Mutating a minibinder against a Flavobacterium lipocalin-like protein

The target was a lipocalin-like domain-containing protein from Flavobacterium.

Target sequence: MKNSYIFILLIFAISSCSKKSALNPLLGDWKMKELVNNGNVSDKTTFTDDSIITVIDTEGKSIEIKGIYKFDRKNKSLEITTRSYNVNYKIVSIDDDHMDLEDAQSKKIFKYIRY

Starting binder: MDAEELKEKLIYLGYEDLRGYLLNGKISAKELKEYFKALIDLIDEMSEEELEELMELREKDINEVVEILMMMVKARIKKRRRRRRRRR

The predicted pose of the binder on its target:
């Protein structure tokens, strides 16, 4: 009598597991490489399972930008959506310690390292 | 989108441009700090009329708005540097 509930629970569990798969190399904390050791300016980004937080600090002013992201490993693309904008990156390279993102429109490459 | 959301978007897009200038060697990290502070100050100083103009233009091309803001930032910094040289 409970077989349909078991099947439904398995589907939800599979979906939850896919969000935490080892195939999401973005998870955790990143900082912009070119600003490392510049005590007056920082660009830090944190990825969780489905959200992103970027904190930009300079001389007592701080801007926190929260959003969601969509990672497409097959196409090496990263879409970020916030309250005010949507941006698309191509993931040029990513490993355990380094991430290079190319802005799809400007073609500029931003380099991040683990923090 | 309200005016505070527009300001946030303009600050972020301006910062994205400054990162590009840094990567292309057009500015240093120290200059990025100076330019970004000037951008924030400029946006904070905007009158209601200036904000209304930006709100109207955003529907057409927000990148053009960012270009204008960055031109104003560069002019502000250039003026400060000329004043320092004359005081010497």
């Amino acid at each position: 009598m409970k077989n349909s509930y078991i099947f439904i629970l398995l589907i939800f569990a599979i979906s939850s597991c896919s969000k935490k798969s080892a195939l999401n190399p973005l998870l955790g904390d990143w900082k912009m490489k070119e600003l490392v050791n510049n005590g007056n300016v920082s660009d830090k980004t944190t990825f969780t399972d489905d959200s992103i937080i970027t904190v930009i600090d300079t001389e007592g002013k701080s801007i926190e930008i929260k959003g969601i992201y969509k990672f497409d490993r097959k196409n090496k693309s990263l879409e970020i959506t916030t309250r005010s904008y949507n941006v698309n990156y191509k993931i040029v390279s990513i490993d355990d310690d380094h991430m290079d993102l190319e802005d799809a429109q400007s073609k500029k490459i931003f380099k991040y390292i683990r923090y | 989108m309200d005016a505070e959301e527009l300001k946030e978007k303009l600050i972020y897009l301006g910062y994205e441009d400054l990162r590009g200038y840094l990567l292309n060697g057009k500015i240093s990290a120290k200059e990025l700090k100076e330019y970004f502070k000037a951008l924030i100050d400029l946006i904070d100083e905007m009158s209601e009329e200036e904000l209304e103009e930006l709100m109207e233009l955003r529907e057409k091309d927000i990148n053009e708005v960012v270009e204008i803001l960055m031109m104003m930032v560069k002019a502000r910094i250039k003026k400060r540097r000329r004043r320092r040289r004359r005081r010497r």

All structures were computed rather than measured, as was every verdict on whether a mutation helped, hurt or preserved binding.

The first trial put aspartate in place of Glu5, in the binder's first helix. The starting design could not be placed reliably on the target, so the glutamate had no known partners. Predicted binding stayed about the same. The shorter acid left the placement just as uncertain, and the starting design remained the current lead.

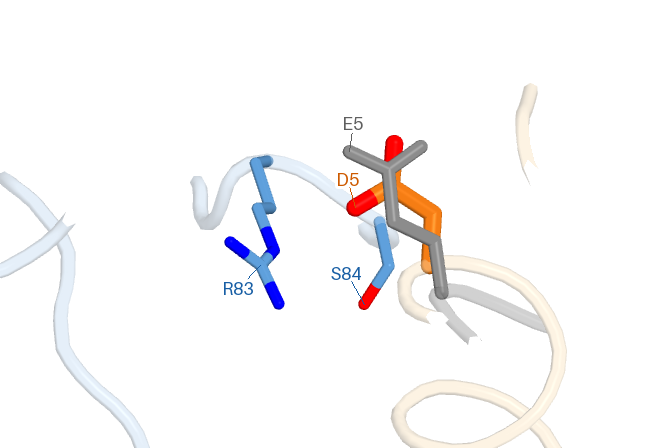
Aspartate in place of Glu5 near target Arg83 and Ser84, with the old side chain gray, the new one orange and target residues blue. Throughout, dashed lines are the polar contacts of just the one model drawn; only those that persist from model to model count as bonds in the text.

Next came alanine in place of Gly20, another first-helix residue without defined contacts. The modelled interaction was essentially unchanged. The new methyl group rested against target Lys108, but this small contact apparently added little, and the mutation was not kept.

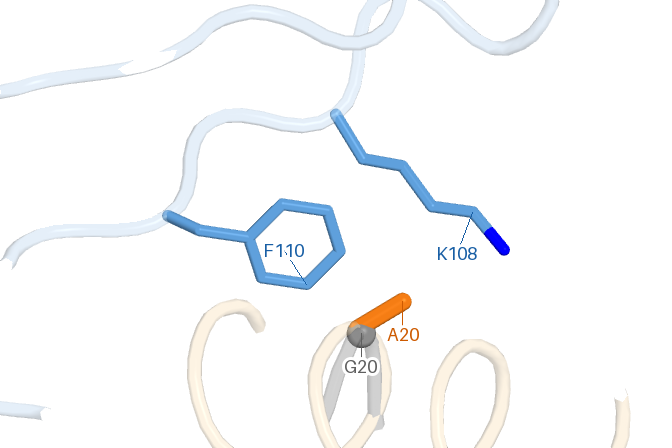
Alanine in place of Gly20, with target Lys108 and Phe110.

Tyrosine in place of Asn24, whose contacts were likewise unknown, followed further along that helix. It made no real difference to predicted binding. Even with an aromatic ring to offer, the binder found no dependable position, and the current lead stood.

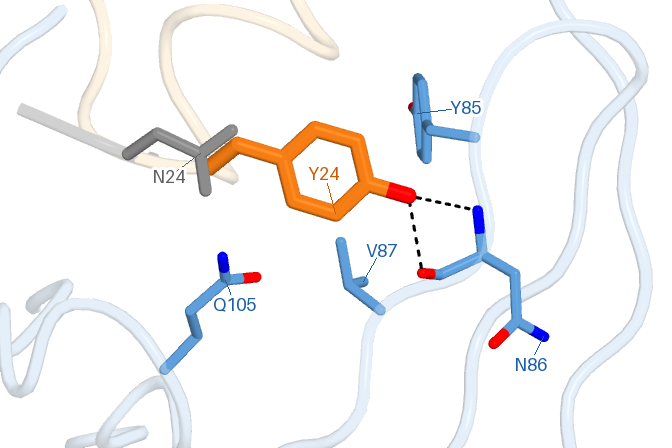
Tyrosine in place of Asn24, the old binder laid onto the new pose, with target Tyr85, Asn86, Val87 and Gln105.

Isoleucine in place of Arg19 exchanged a long, charged side chain in the same helix, with no assignable partners, for a branched hydrocarbon. This variant was a poorer predicted binder and was dropped. Its placement was also uncertain, so no particular contact could explain the loss.

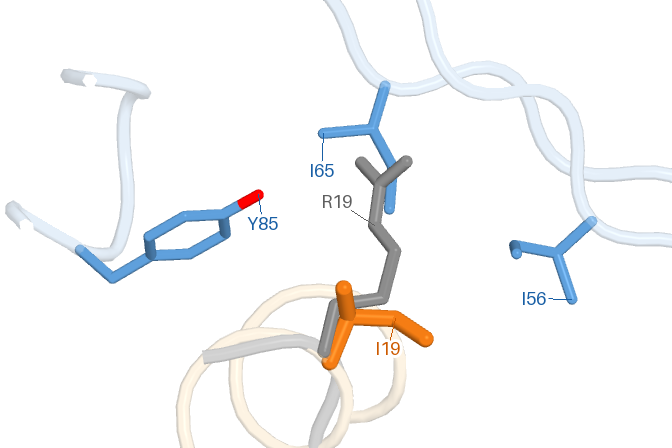
Isoleucine in place of Arg19, the old binder laid onto the new pose, with target Ile56, Ile65 and Tyr85.

The following trial put tyrosine in place of Lys9, early in the first helix and again without established contacts. The modelled interaction got stronger, and this design became the current lead. The binder now had a credible pose, with the new ring lying against target Ser84 and Tyr85. A broad, fairly rigid aromatic group probably suited that loop better than a flexible lysine.

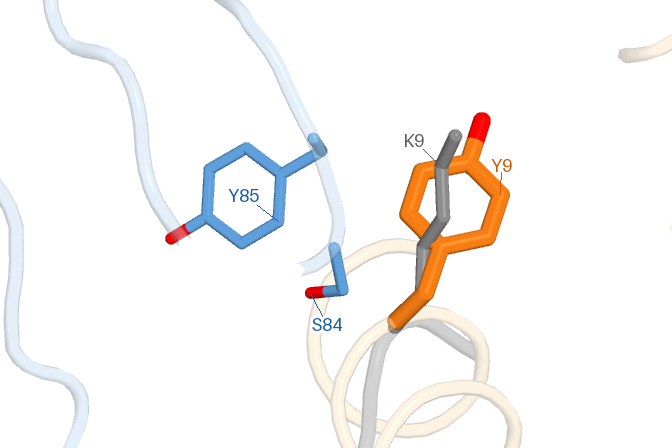
Tyrosine in place of Lys9, with target Ser84 and Tyr85.

Alanine was then tried in place of the neighbouring Glu8, which touched target Ile65, formed a salt bridge with Arg83 and hydrogen-bonded to Ser84. The mutation was predicted to diminish binding and was discarded. The pose became uncertain again, plausibly because a methyl group could supply neither polar interaction.

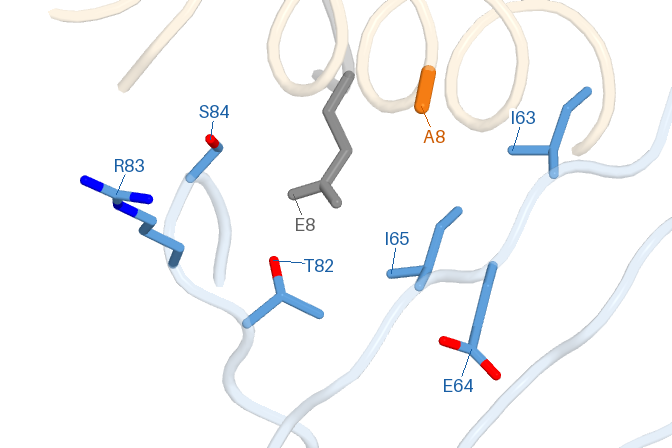
Alanine in place of Glu8, with target Ile65, Arg83 and Ser84 among the surrounding residues.

In the second helix, alanine in place of Leu32 shortened a side chain that leaned on target Leu35. The modelled interaction got weaker, so the leucine stayed. The variant had no well-defined pose, suggesting that leucine's bulk supported the hydrophobic contact, the binder's own fold, or both.

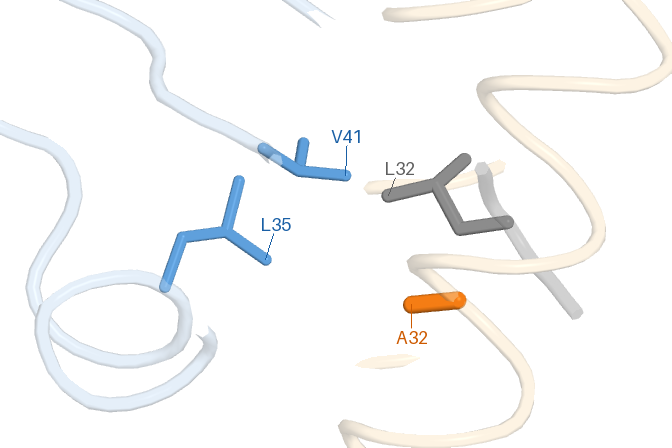
Alanine in place of Leu32, with target Leu35 and Val41.

Tryptophan in place of Glu8 revisited the residue that engaged target Ile65, Arg83 and Ser84. The result was a poorer predicted binder, which was set aside. Its position on the target was unresolved. Since both a small and a large uncharged replacement had lost ground, the likely requirement was the carboxylate, with its charge and ability to accept hydrogen bonds.

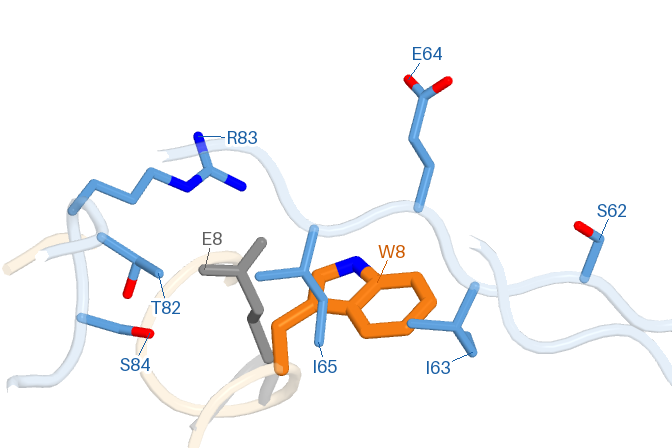
Tryptophan in place of Glu8, the variant laid onto the earlier pose, with target Ile65, Arg83, Ser84 and their neighbours.

One helical turn along, aspartate in place of Ile11 altered a residue that sat against target Ile63. Predicted binding fell sharply, and the isoleucine was retained. No reliable pose survived. Pressing a charge against a hydrocarbon side chain costs hydration without offering a partner, which probably accounted for the loss.

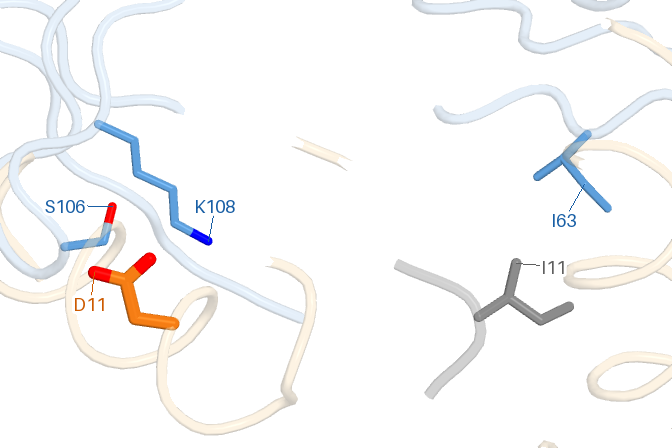
Aspartate in place of Ile11, the variant laid onto the earlier pose, with target Ile63, Ser106 and Lys108.

Serine in place of Tyr15 removed a first-helix ring that contacted target Asp43 and Ile56 and hydrogen-bonded to the aspartate. The modelled interaction held roughly steady, and the current lead was unchanged. The binder shifted, however, bringing the serine against target Ile63. Binder Glu16 gained contact with target Ile65 and a hydrogen bond to Thr82, while binder Met1, Glu5 and Glu8 lost contacts with target Ser84, Arg83 and Ile65, respectively. Gains and losses may have cancelled, so the tyrosine was not necessarily idle in the earlier pose.

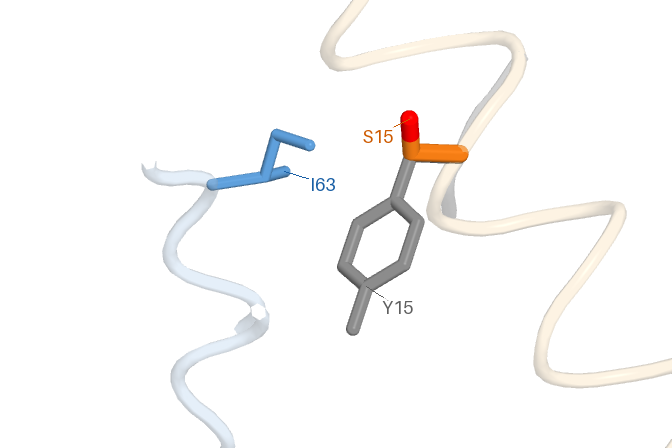
Serine in place of Tyr15, the old binder laid onto the new pose, with target Ile63.

Back in the second helix, leucine was put in place of Ala29, which lay against target Asn38. This was a much poorer predicted binder and went no further. The complex could no longer be modelled with confidence. Most likely the close approach to this polar loop left no room for a larger side chain.

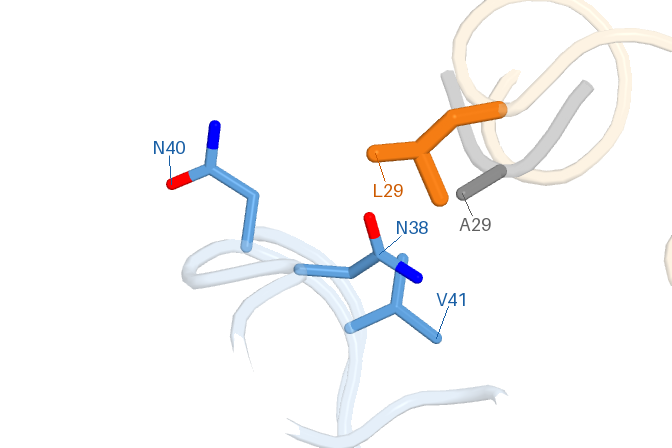
Leucine in place of Ala29, with target Asn38, Asn40 and Val41.

Glutamate in place of Leu22, late in the first helix, changed another residue in contact with target Leu35. The modelled interaction got much weaker, and the mutation was rejected. The variant had no settled pose. An acid would sacrifice the leucine-to-leucine contact and might also be repelled by nearby target Glu34.

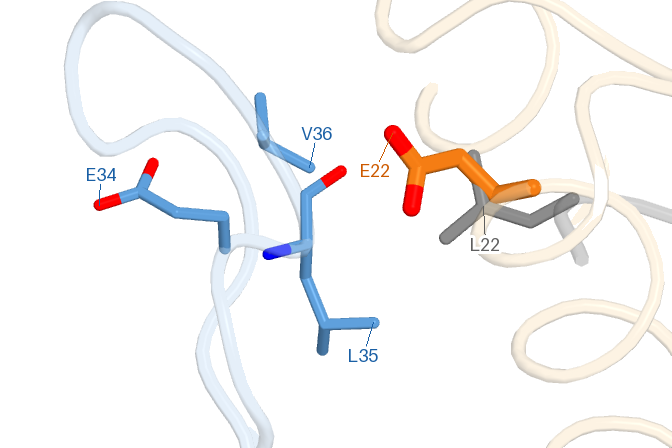
Glutamate in place of Leu22, with target Glu34, Leu35 and Val36.

Valine in place of the adjacent Leu23 trimmed a side chain touching target Met32, Glu34 and Phe110. The mutation was predicted to boost binding and joined Tyr9 in the current lead. Valine kept the contacts with Glu34 and Phe110 but no longer reached Met32, and binder Arg19 gained a hydrogen bond to target Tyr89. The shorter side chain may have let the helix settle more comfortably against the target's strands.

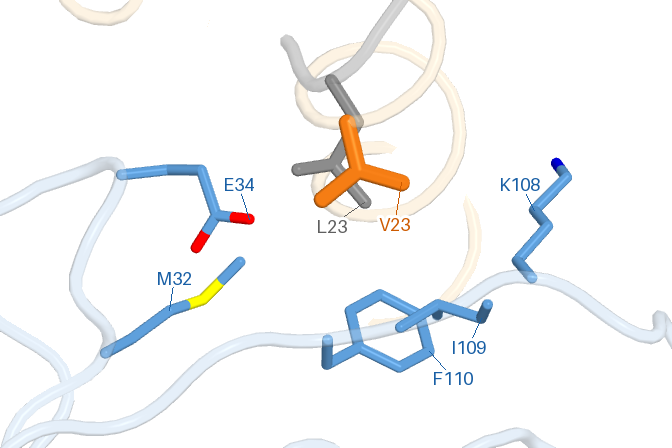
Valine in place of Leu23, with target Met32, Glu34 and Phe110 among the surrounding residues.

Lysine was then tested in place of Arg19, which by now touched target Met32 and Phe110, formed a salt bridge with Asp43 and hydrogen-bonded to Tyr89 and Tyr112. Predicted binding was about equal, and arginine stayed. Lysine preserved everything except the bond to Tyr89. Together with the isoleucine result, obtained in the starting design, this suggested that the position favored a long, positively charged hydrogen-bond donor.

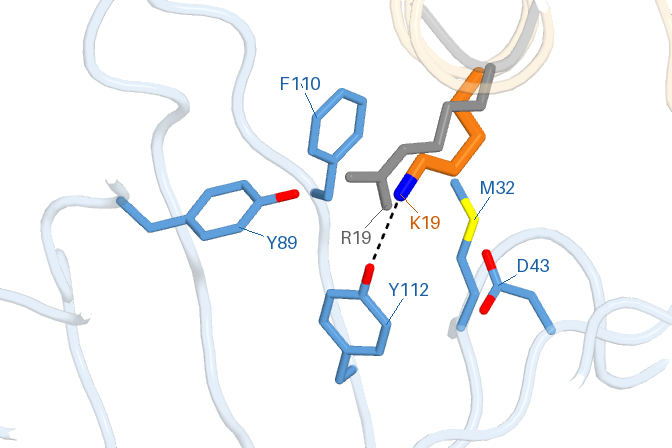
Lysine in place of Arg19, with target Met32, Asp43, Tyr89, Phe110 and Tyr112.

Asparagine in place of Glu16 changed a first-helix acid that lay close to the likewise negative target Asp103. The modelled interaction got much stronger, and the mutation was carried into the current lead. Asparagine only grazed target Asp103 and Phe110, and binder Glu5 lost a salt bridge with target Arg83. The gain therefore probably came from relieving charge repulsion rather than from any new contact.

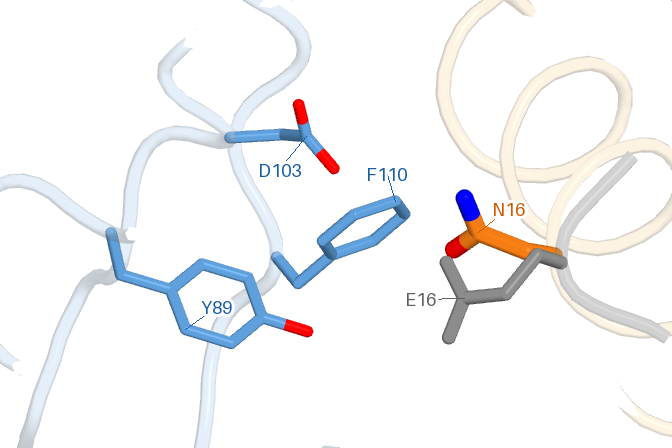
Asparagine in place of Glu16, with target Tyr89, Asp103 and Phe110.

Methionine in place of Arg58 altered a residue in the third helix that had no consistent contact with the target. The variant was a better predicted binder and became the current lead. Methionine also stayed clear of the interface, but contacts changed elsewhere. Binder Tyr12 reached target Val87, and binder Lys33 touched target Thr58 and hydrogen-bonded to the backbone of Gly39. Meanwhile binder Tyr9 lost target Ser84, and binder Arg19 lost both its contact with target Met32 and its salt bridge to Asp43. An indirect effect through the binder's fold or charge was possible, but the contacts did not establish a cause.

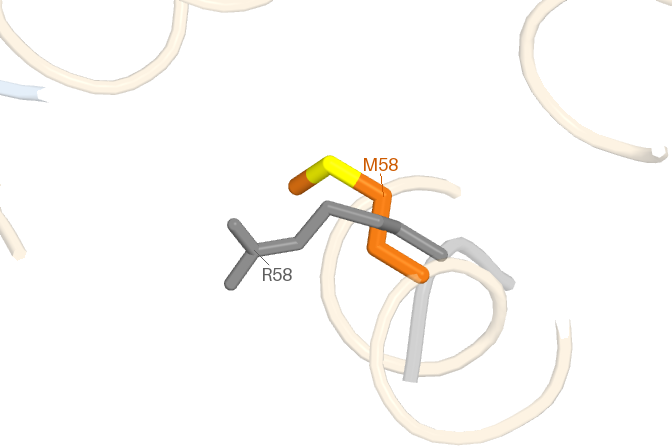
Methionine in place of Arg58, with no target residue close enough to be drawn.

The best design overall carried Tyr9, Asn16, Val23 and Met58. It was a far better predicted binder than the start, with a confidently modelled interface.

Final binder: MDAEELKEYLIYLGYNDLRGYLVNGKISAKELKEYFKALIDLIDEMSEEELEELMELMEKDINEVVEILMMMVKARIKKRRRRRRRRR

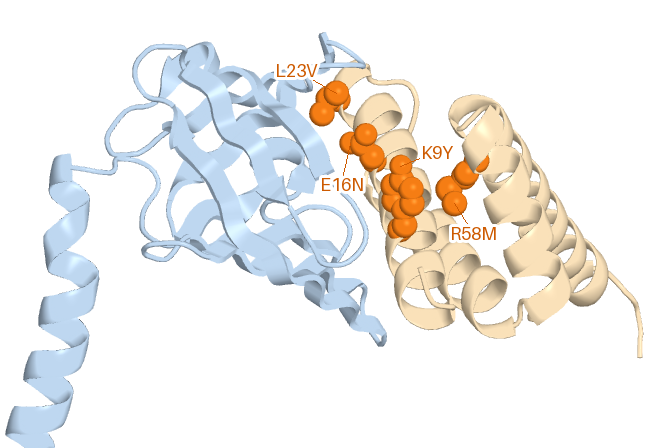
The final complex, with the target pale blue, the binder pale orange and the side chains that differ from the start as orange spheres.

The predictions favored a binder that met this target with its first two helices. At the target's Arg83 to Tyr85 loop, they favored an acid at binder position 8 and an aromatic ring at 9. Hydrophobic side chains suited binder position 11, against target Ile63, and positions 22 and 32, near target Leu35, while the compact valine at 23 fitted against target Glu34 and Phe110. Binder position 19 did best with a long basic residue reaching the target's Tyr112 region, 16 with a neutral one and 29 with a small one. Methionine at 58 was preferred for unclear reasons.

Other contacts in the final model went untested: binder Tyr12 against target Tyr85 and Val87, binder Phe36 and Ile40 around target Ile63, and salt bridges from binder Lys33 and Asp41 to target Glu59 and Lys61, respectively. The predictions argued most strongly against acids at binder positions 11 and 22, a negative charge beside target Asp103, and added bulk facing target Asn38.